The binder covers a largely helical surface on a two-component response regulator from Cytophaga. A hydrophobic strip runs along one target helix, with acidic residues at one end, lysines toward the other and a proline-containing loop alongside. The binder is a 63-residue miniprotein with three helices.

Target sequence: MTVTKLNQIFLIDDDEAVNFINKIILTKTACANEIIVLQSAHRALDILSQNAQIDPDRPELIFLDINMPGMDGWEFLEKYAQLPQNYITNIKVIMLTTSVNPEHRKRAEQYKEVAGFRVKPLSMKMASEIMESYF

Starting binder sequence: MSEEERRAREIVREEGGRDPEFAELAVMIWNAVDSDPDEGEVLEQALRKLRRILAALEARRRQ

In silico complex, binder last:
């Protein structure tokens, strides 16, 4: 079966070390043409808001961390859900976090915009599983 | 040259432009995850090393 190759993946995480490793893992998995690293949830939301109004240039997959300074992952989801539904309905959001708190997984399940919840680290096996499950 | 190899060389070039230690680490991570189905432990070790490198670079900038 041919592996789908996405156009854009967003990595939303304030941790430079995690972003460095995740970009390498995703590049080696060869699952996307472009991997956009965003160290700020606010910056990511600004980009998505602009794209929703101008042109349907959008990521097909977002990896979203919970614990970020300023706007955290939950606050991001609240504002993300207010974006035009035609723009966001086909974007897969995977929460990717260090949290093993089962209440965080339960909370994530309450957001219809969230396709999945995974605990770091992002491995090649995990990336392949995500591609098979959602694409 | 495969597209995957070209992408790998682009990452190494980009990270080497920041600091040569990042290029070395990118190669190390790239090769390490090829060989071991127990990627989690390898990735955790890589993360610890990367954090030490980042801390050292930050300390030099503040001197």
């Amino acid at each position: 079966m041919t592996v789908t190759k996405l156009n854009q993946i967003f990595l939303i995480d304030d941790d430079e070390a995690v972003n460095f490793i995740n970009k390498i893992i995703l590049t080696k998995t060869a699952c996307a043409n472009e991997i956009i690293v965003l160290q700020s949830a606010h910056r990511a939301l600004d980009i998505l808001s602009q794209n929703a109004q101008i042109d349907p240039d959008r990521p097909e997959l977002i990896f979203l961390d919970i614990n970020m300074p300023g706007m955290d992952g939950w606050e991001f989801l609240e504002k993300y859900a207010q974006l035009p539904q035609n723009y966001i309905t086909n974007i897969k959001v995977i929460m990717l976090t260090t949290s093993v708190n089962p209440e965080h997984r339960k909370r994530a399940e309450q957001y219809k915009e969230v396709a999945g919840f995974r605990v770091k680290p992002l491995s090649m096996k995990m990336a392949s599983e995500i591609m098979e499950s959602y694409f | 040259m495969s597209e995957e190899e070209r992408r790998a060389r682009e990452i190494v070039r980009e990270e080497g432009g920041r600091d040569p230690e990042f290029a070395e680490l990118a190669v190390m991570i790239w090769n390490a995850v090829d060989s071991d189905p127990d990627e989690g432990e390898v990735l955790e070790q890589a993360l610890r090393k990367l954090r030490r490198i980042l801390a050292a670079l930050e300390a030099r900038r503040r001197q």

All structures and binding outcomes here are computed predictions about the interface, with no experiment behind them. Each variant makes substitutions in the binder, starting from the best design so far, and is judged against that design.

## Variant 1

Q: How does the E4D, E15D, L54V variant compare with the starting design in predicted affinity?

A: It falls short and is dropped. Binder Glu15 originally rests against target Phe20, and binder Leu54 against target Glu16 and Ala17. Shorter side chains may reach these less well, but the variant has no reliable modelled placement to confirm this.

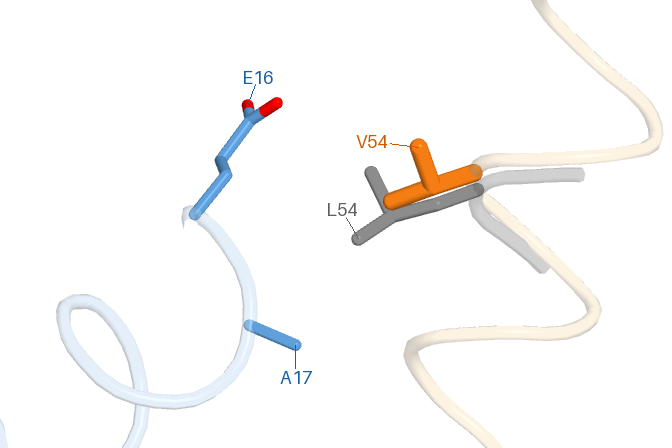
L54V beside target Glu16 and Ala17, with the old side chain gray, the new one orange and target residues blue. Here and below, any dashes link polar atoms that lie close in one sampled model; only those that persist from model to model count as bonds in the text.

## Variant 2

Q: Does predicted binding survive L54I intact?

A: Yes, and it improves, so L54I is kept. Like leucine, isoleucine lies against target Glu16 and Ala17, where its branching may fit better. Elsewhere, binder Arg7 gains hydrogen bonds to the backbone of target Thr27 and Lys28, and binder Glu15 gains a salt bridge to target Lys23.

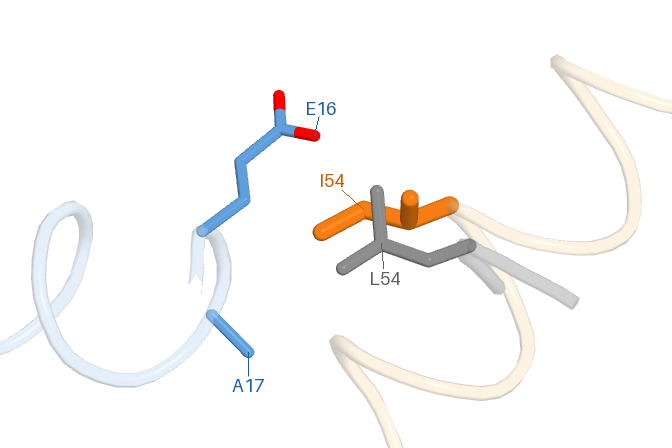
L54I beside target Glu16 and Ala17.

## Variant 3

Q: Do E4M and E39D raise, lower or preserve predicted binding?

A: They lower it and are dropped. Binder Met4 still touches target Lys28 but cannot form glutamate's salt bridge. Binder Asp39 loses the contact with target Ser123 and the hydrogen bond to the backbone of target Met124, plausibly because it is one carbon shorter. Either loss could matter.

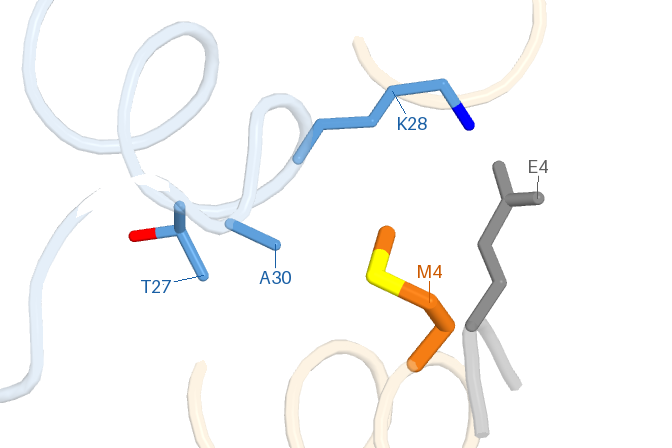
E4M near target Thr27, Lys28 and Ala30.

## Variant 4

Q: What's the binding verdict on I54M with L57R?

A: Unfavorable: predicted binding is weaker, and neither stays. Binder Met54 meets target Glu16 and Ala17 as isoleucine does, while position 57 has no stable contact before or after. Farther away, binder Glu4 loses its salt bridge to target Lys28. The local contacts leave the decline unexplained.

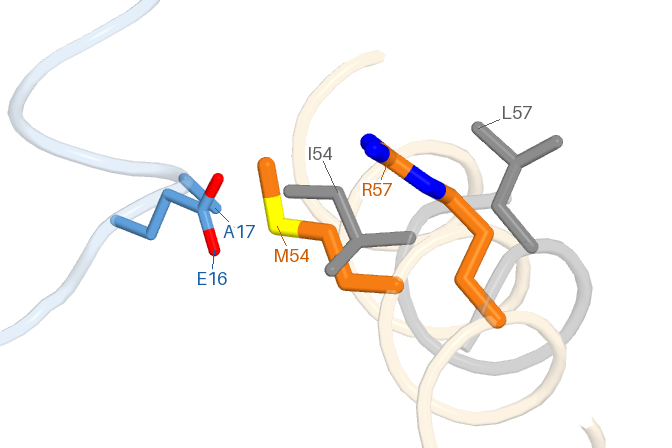
I54M and L57R, with target Glu16 and Ala17.

## Variant 5

Q: How does the I29V, L50A variant compare with the best design so far in predicted affinity?

A: It outperforms that design and replaces it. Both smaller side chains give up target Phe20 and Ile21, leaving binder Val29 on target Ile24 and binder Ala50 on target Ala17. Relief of crowding is one possibility, but the contacts alone do not explain the gain.

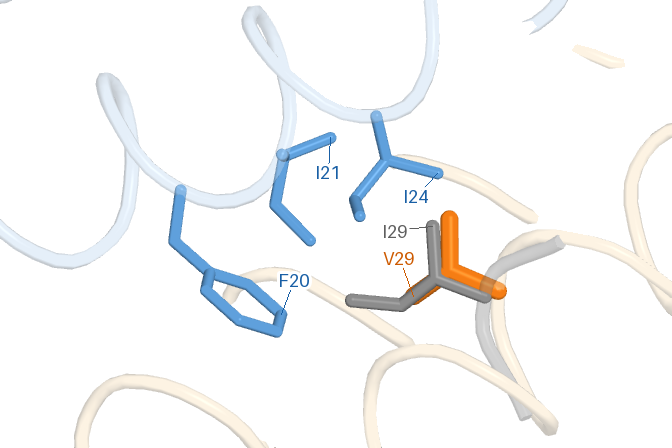
I29V beside target Phe20, Ile21 and Ile24.

## Variant 6

Q: Does predicted binding survive R18F, V29I and R51M intact?

A: No, it weakens greatly, and all three are discarded. The variant cannot be placed on the target with confidence. Beforehand, binder Arg18 and Arg51 form salt bridges with target Glu16 and Asp15, respectively. Removing both positive charges from this acidic patch is a likely cause.

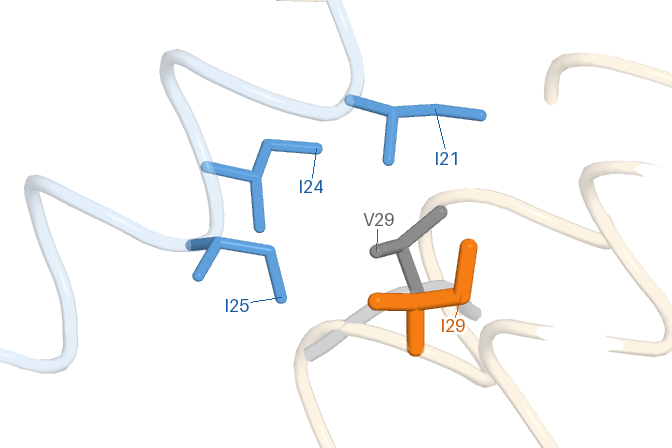
V29I near target Ile21, Ile24 and Ile25.

## Variant 7

Q: Do P37E, A50I, R52A and I54K raise, lower or preserve predicted binding?

A: They lower it sharply, and none is kept. No trustworthy bound arrangement emerges. Binder Pro37 and Arg52 have no stable target contact to lose, whereas binder Ala50 and Ile54 both meet target Ala17. Added bulk and charge may be hard to accommodate around that small hydrophobic residue.

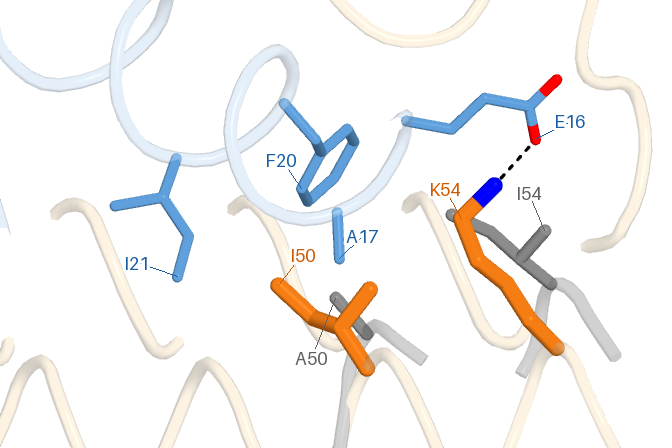
A50I and I54K, with target Glu16, Ala17, Phe20 and Ile21.

## Variant 8

Q: What's the binding verdict on V29I, G40D, E44R and R52E?

A: Favorable: predicted binding is stronger, and all four carry forward. Binder Ile29 regains target Phe20, and binder Asp40 settles against target Pro121, which glycine only grazes. Binder Arg44 and Glu52 make no lasting contact. The added packing may account for the gain, though no substitution is tested alone.

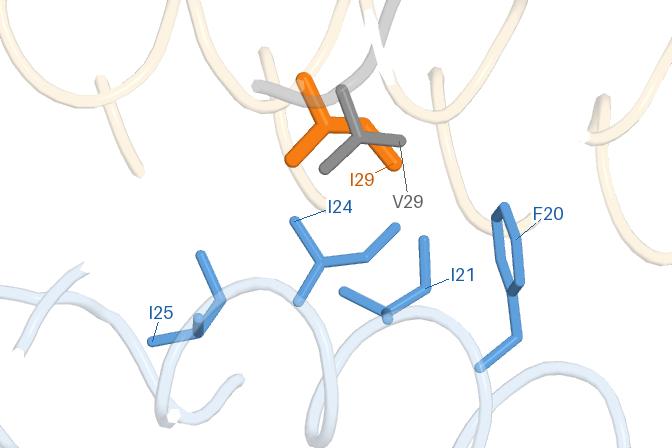
V29I among target Phe20, Ile21, Ile24 and Ile25.

## Variant 9

Q: How does the D19Y, E21G variant compare with the best design so far?

A: It comes out ahead in predicted affinity, and both substitutions stay. In the binder's loop, Asp19 has no stable target partner, but Tyr19 lies against target Glu16 and hydrogen-bonds to it. Trading a negative charge for a hydrogen-bond donor plausibly suits this acidic patch. Binder Gly21 makes no lasting contact but might help the loop adjust.

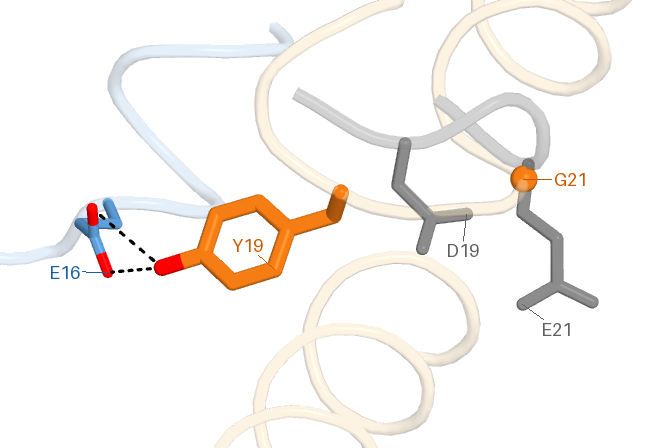
D19Y and E21G, with target Glu16.

## Variant 10

Q: Does predicted binding survive F22L and R51K intact?

A: No, it weakens greatly, and the pair is dropped. Binder Leu22 still meets target Phe20, and binder Lys51 still pairs with target Asp15, so the local contacts do not explain so large a fall. Elsewhere, binder Glu4 loses its salt bridge, and binder Arg7 loses its backbone hydrogen bonds and approaches the like-charged target Lys5.

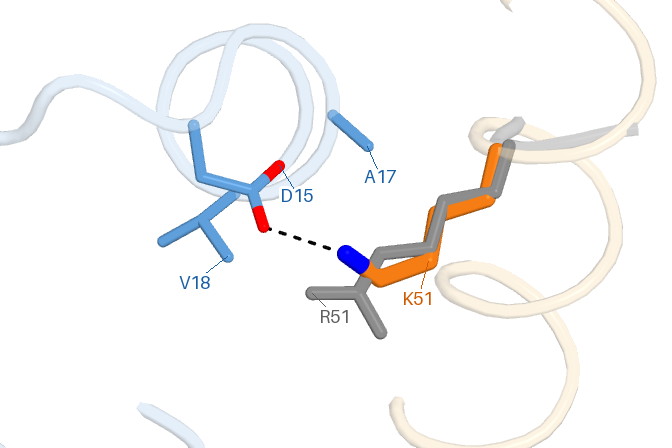
R51K beside target Asp15, Ala17 and Val18.

## Variant 11

Q: Do E14I and R44I raise, lower or preserve predicted binding?

A: They roughly preserve it and are not adopted. Binder Ile14 gives up a salt bridge to target Lys23, while binder Ile44 rests on target Pro121, which arginine only brushes. The effects may cancel, or both may be small.

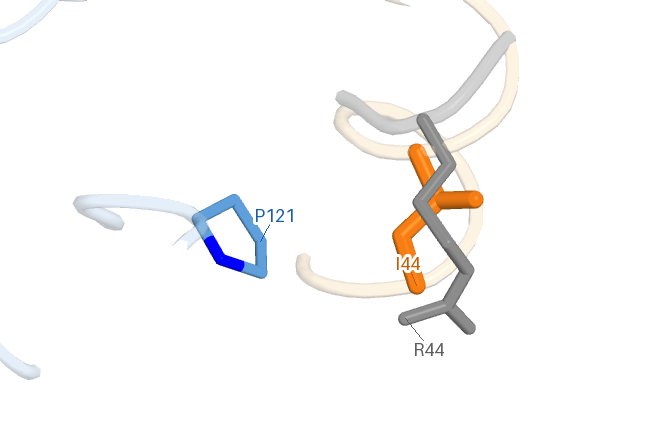
R44I beside target Pro121.

## Variant 12

Q: What's the binding verdict on P37E?

A: Indifferent: no real change is predicted, and proline stays. Neither side chain at this binder loop position holds a contact with the target, which probably explains the tolerance.

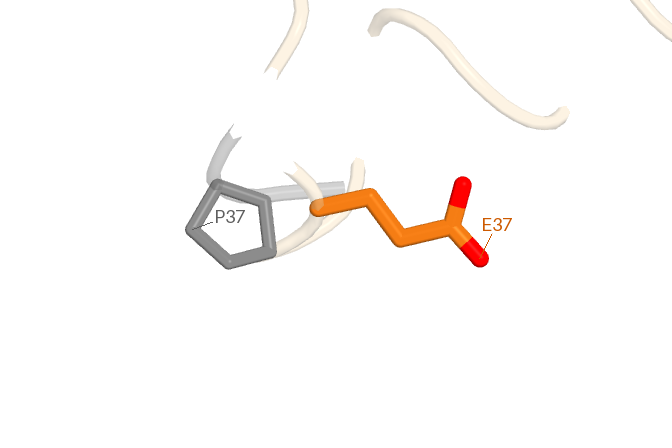
P37E, with no target residue near enough to draw.

## Variant 13

Q: How does the E39S, L43W variant compare with the best design so far in predicted affinity?

A: It falls short and is set aside. Binder Ser39 loses glutamate's hold on target Ser123 and Met124. Binder Leu43 fits against target Ile25, Pro121 and Ser123, whereas the bulkier tryptophan meets target Lys120 and Pro121. Both changes may loosen the fit along the target's loop.

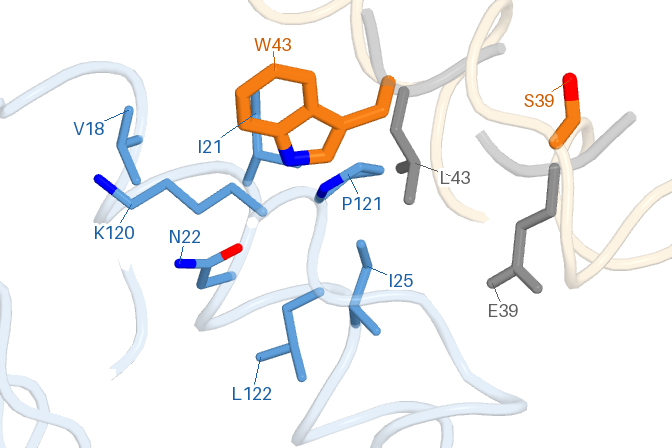
L43W and E39S, with target residues including Ile21, Ile25, Lys120 and Pro121.

## Variant 14

Q: Does predicted binding survive A8K, R44E and L57E intact?

A: Yes, and it improves, so all three carry forward. Binder positions 8 and 57 have no stable target contact before or after. Binder Glu44 skims target Pro121, as arginine does, and now target Lys120 too. A negative charge may suit that lysine better, but the contacts offer no clear explanation.

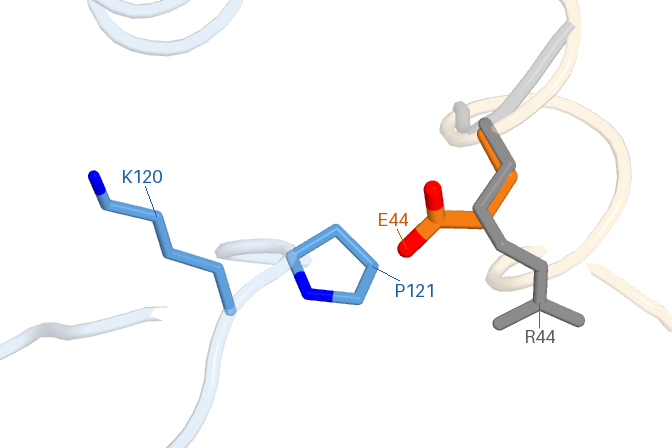
R44E near target Lys120 and Pro121.

## Variant 15

Q: Do A26V and E39K raise, lower or preserve predicted binding?

A: They lower it and are dropped. Binder Val26 keeps target Phe20 and adds target Ile24, but binder Lys39 loses target Ser123 and Met124. Binder Asp40 and Leu43 also let go of target Pro121. The losses along this loop seem to outweigh any benefit from the valine.

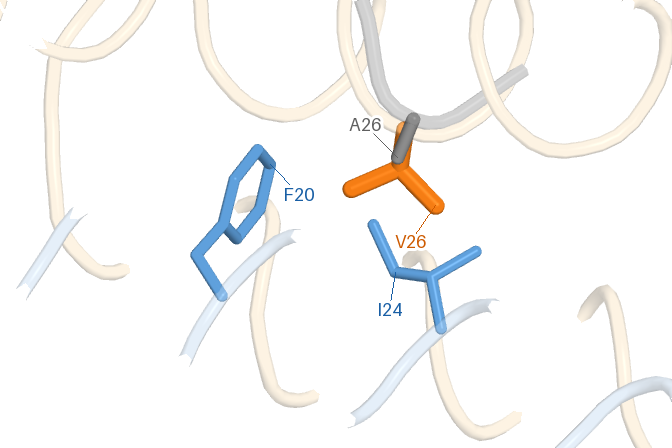
A26V beside target Phe20 and Ile24.

## Variant 16

Q: What's the binding verdict on E39R with L43A?

A: Unfavorable: weaker binding is predicted, and neither is kept. Binder Arg39 loses the hydrogen bond to the backbone of target Met124, probably because its side chain cannot accept one as glutamate's can. Binder Ala43 appears too small to replace leucine against target Ile25, Pro121 and Ser123.

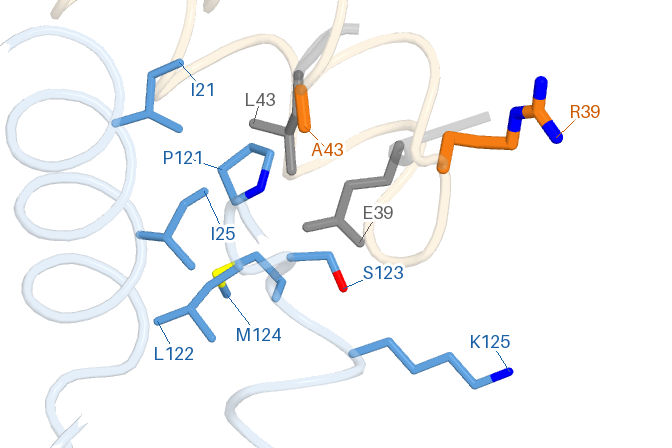
L43A and E39R, with target residues including Ile25, Pro121, Ser123 and Met124.

## Variant 17

Q: How does the E4Y, F22Y, D34E, R51L variant compare with the best design so far in predicted affinity?

A: It falls far short and is discarded. Binder positions 4 and 34 lose their salt bridges to target Lys28, and binder position 51 loses its bridge to target Asp15. The whole binder shifts, with its Tyr22 meeting target Ala17 instead of target Phe20. Losing charge pairs at both ends may let it slide.

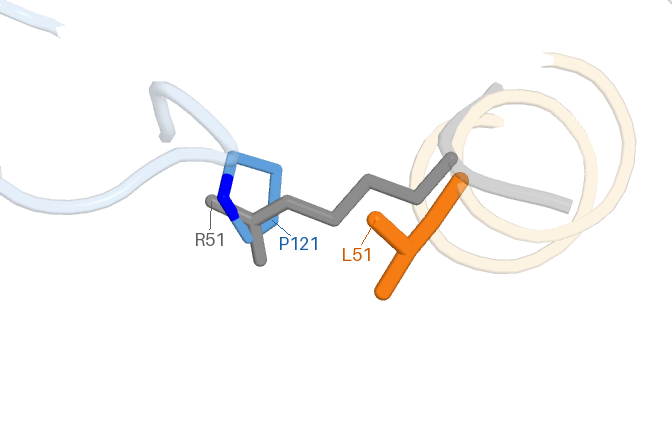
R51L, with the old binder laid onto the new pose and target Pro121 drawn.

## Variant 18

Q: Does predicted binding survive R7N intact?

A: Yes, essentially intact, though R7N is not adopted. Binder Arg7 hydrogen-bonds to the backbone of target Thr27 and Lys28, while asparagine only grazes that threonine. Binder Glu4 also loses its salt bridge. These contacts may be dispensable, or a new bridge from binder Glu3 to target Lys5 may compensate.

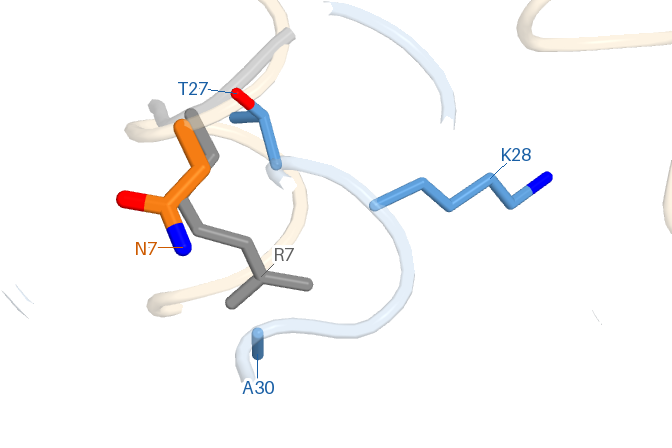
R7N near target Thr27, Lys28 and Ala30.

## The overall best design

Variant 14 is the best design, with far better predicted binding than the start. It carries A8K, D19Y, E21G, G40D, L50A, R52E, L54I and L57E, while binder positions 29 and 44 are back to their original residues.

Final binder sequence: MSEEERRKREIVREEGGRYPGFAELAVMIWNAVDSDPDEDEVLEQALRKAREIIAAEEARRRQ

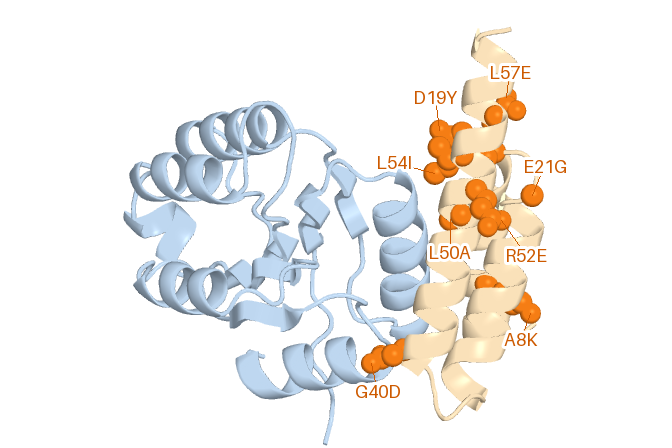
The whole final complex, with the target pale blue, the binder pale orange and side chains that differ from the start as orange spheres.

## What this target wants from a binder

The predictions favor a hydrophobic center with charge partners at its edges. Binder Ile11, Phe22, Leu25, Ala26, Ile29, Val33 and Leu47 cover the strip formed by target Ala17, Val18, Phe20, Ile21, Ile24 and Ile25. Beside target Ala17, isoleucine is favored over leucine at binder position 54, the only gain traced to a single substitution, and a small alanine suffices at position 50.

At the acidic end, the favored design pairs binder Arg51 with target Asp15, and binder Arg18 and Tyr19 with target Glu16. At the basic end, binder Glu4 and Asp34 pair with target Lys28. Along the target's loop, the predictions favor binder Glu39, which reaches the backbone of target Met124, and the medium-sized, hydrophobic binder Leu43. Binder positions 7 and 37 appear more forgiving.

The predictions argue most against replacing binder Arg51 or Glu39. Every variant lacking the arginine fares far worse, even with lysine in its place, and every variant lacking the glutamate fares worse, even with aspartate. They also discourage changing binder Phe22, resizing binder Leu43, or putting methionine or lysine at binder position 54. Each of these warnings is an inference, since those substitutions always come with others.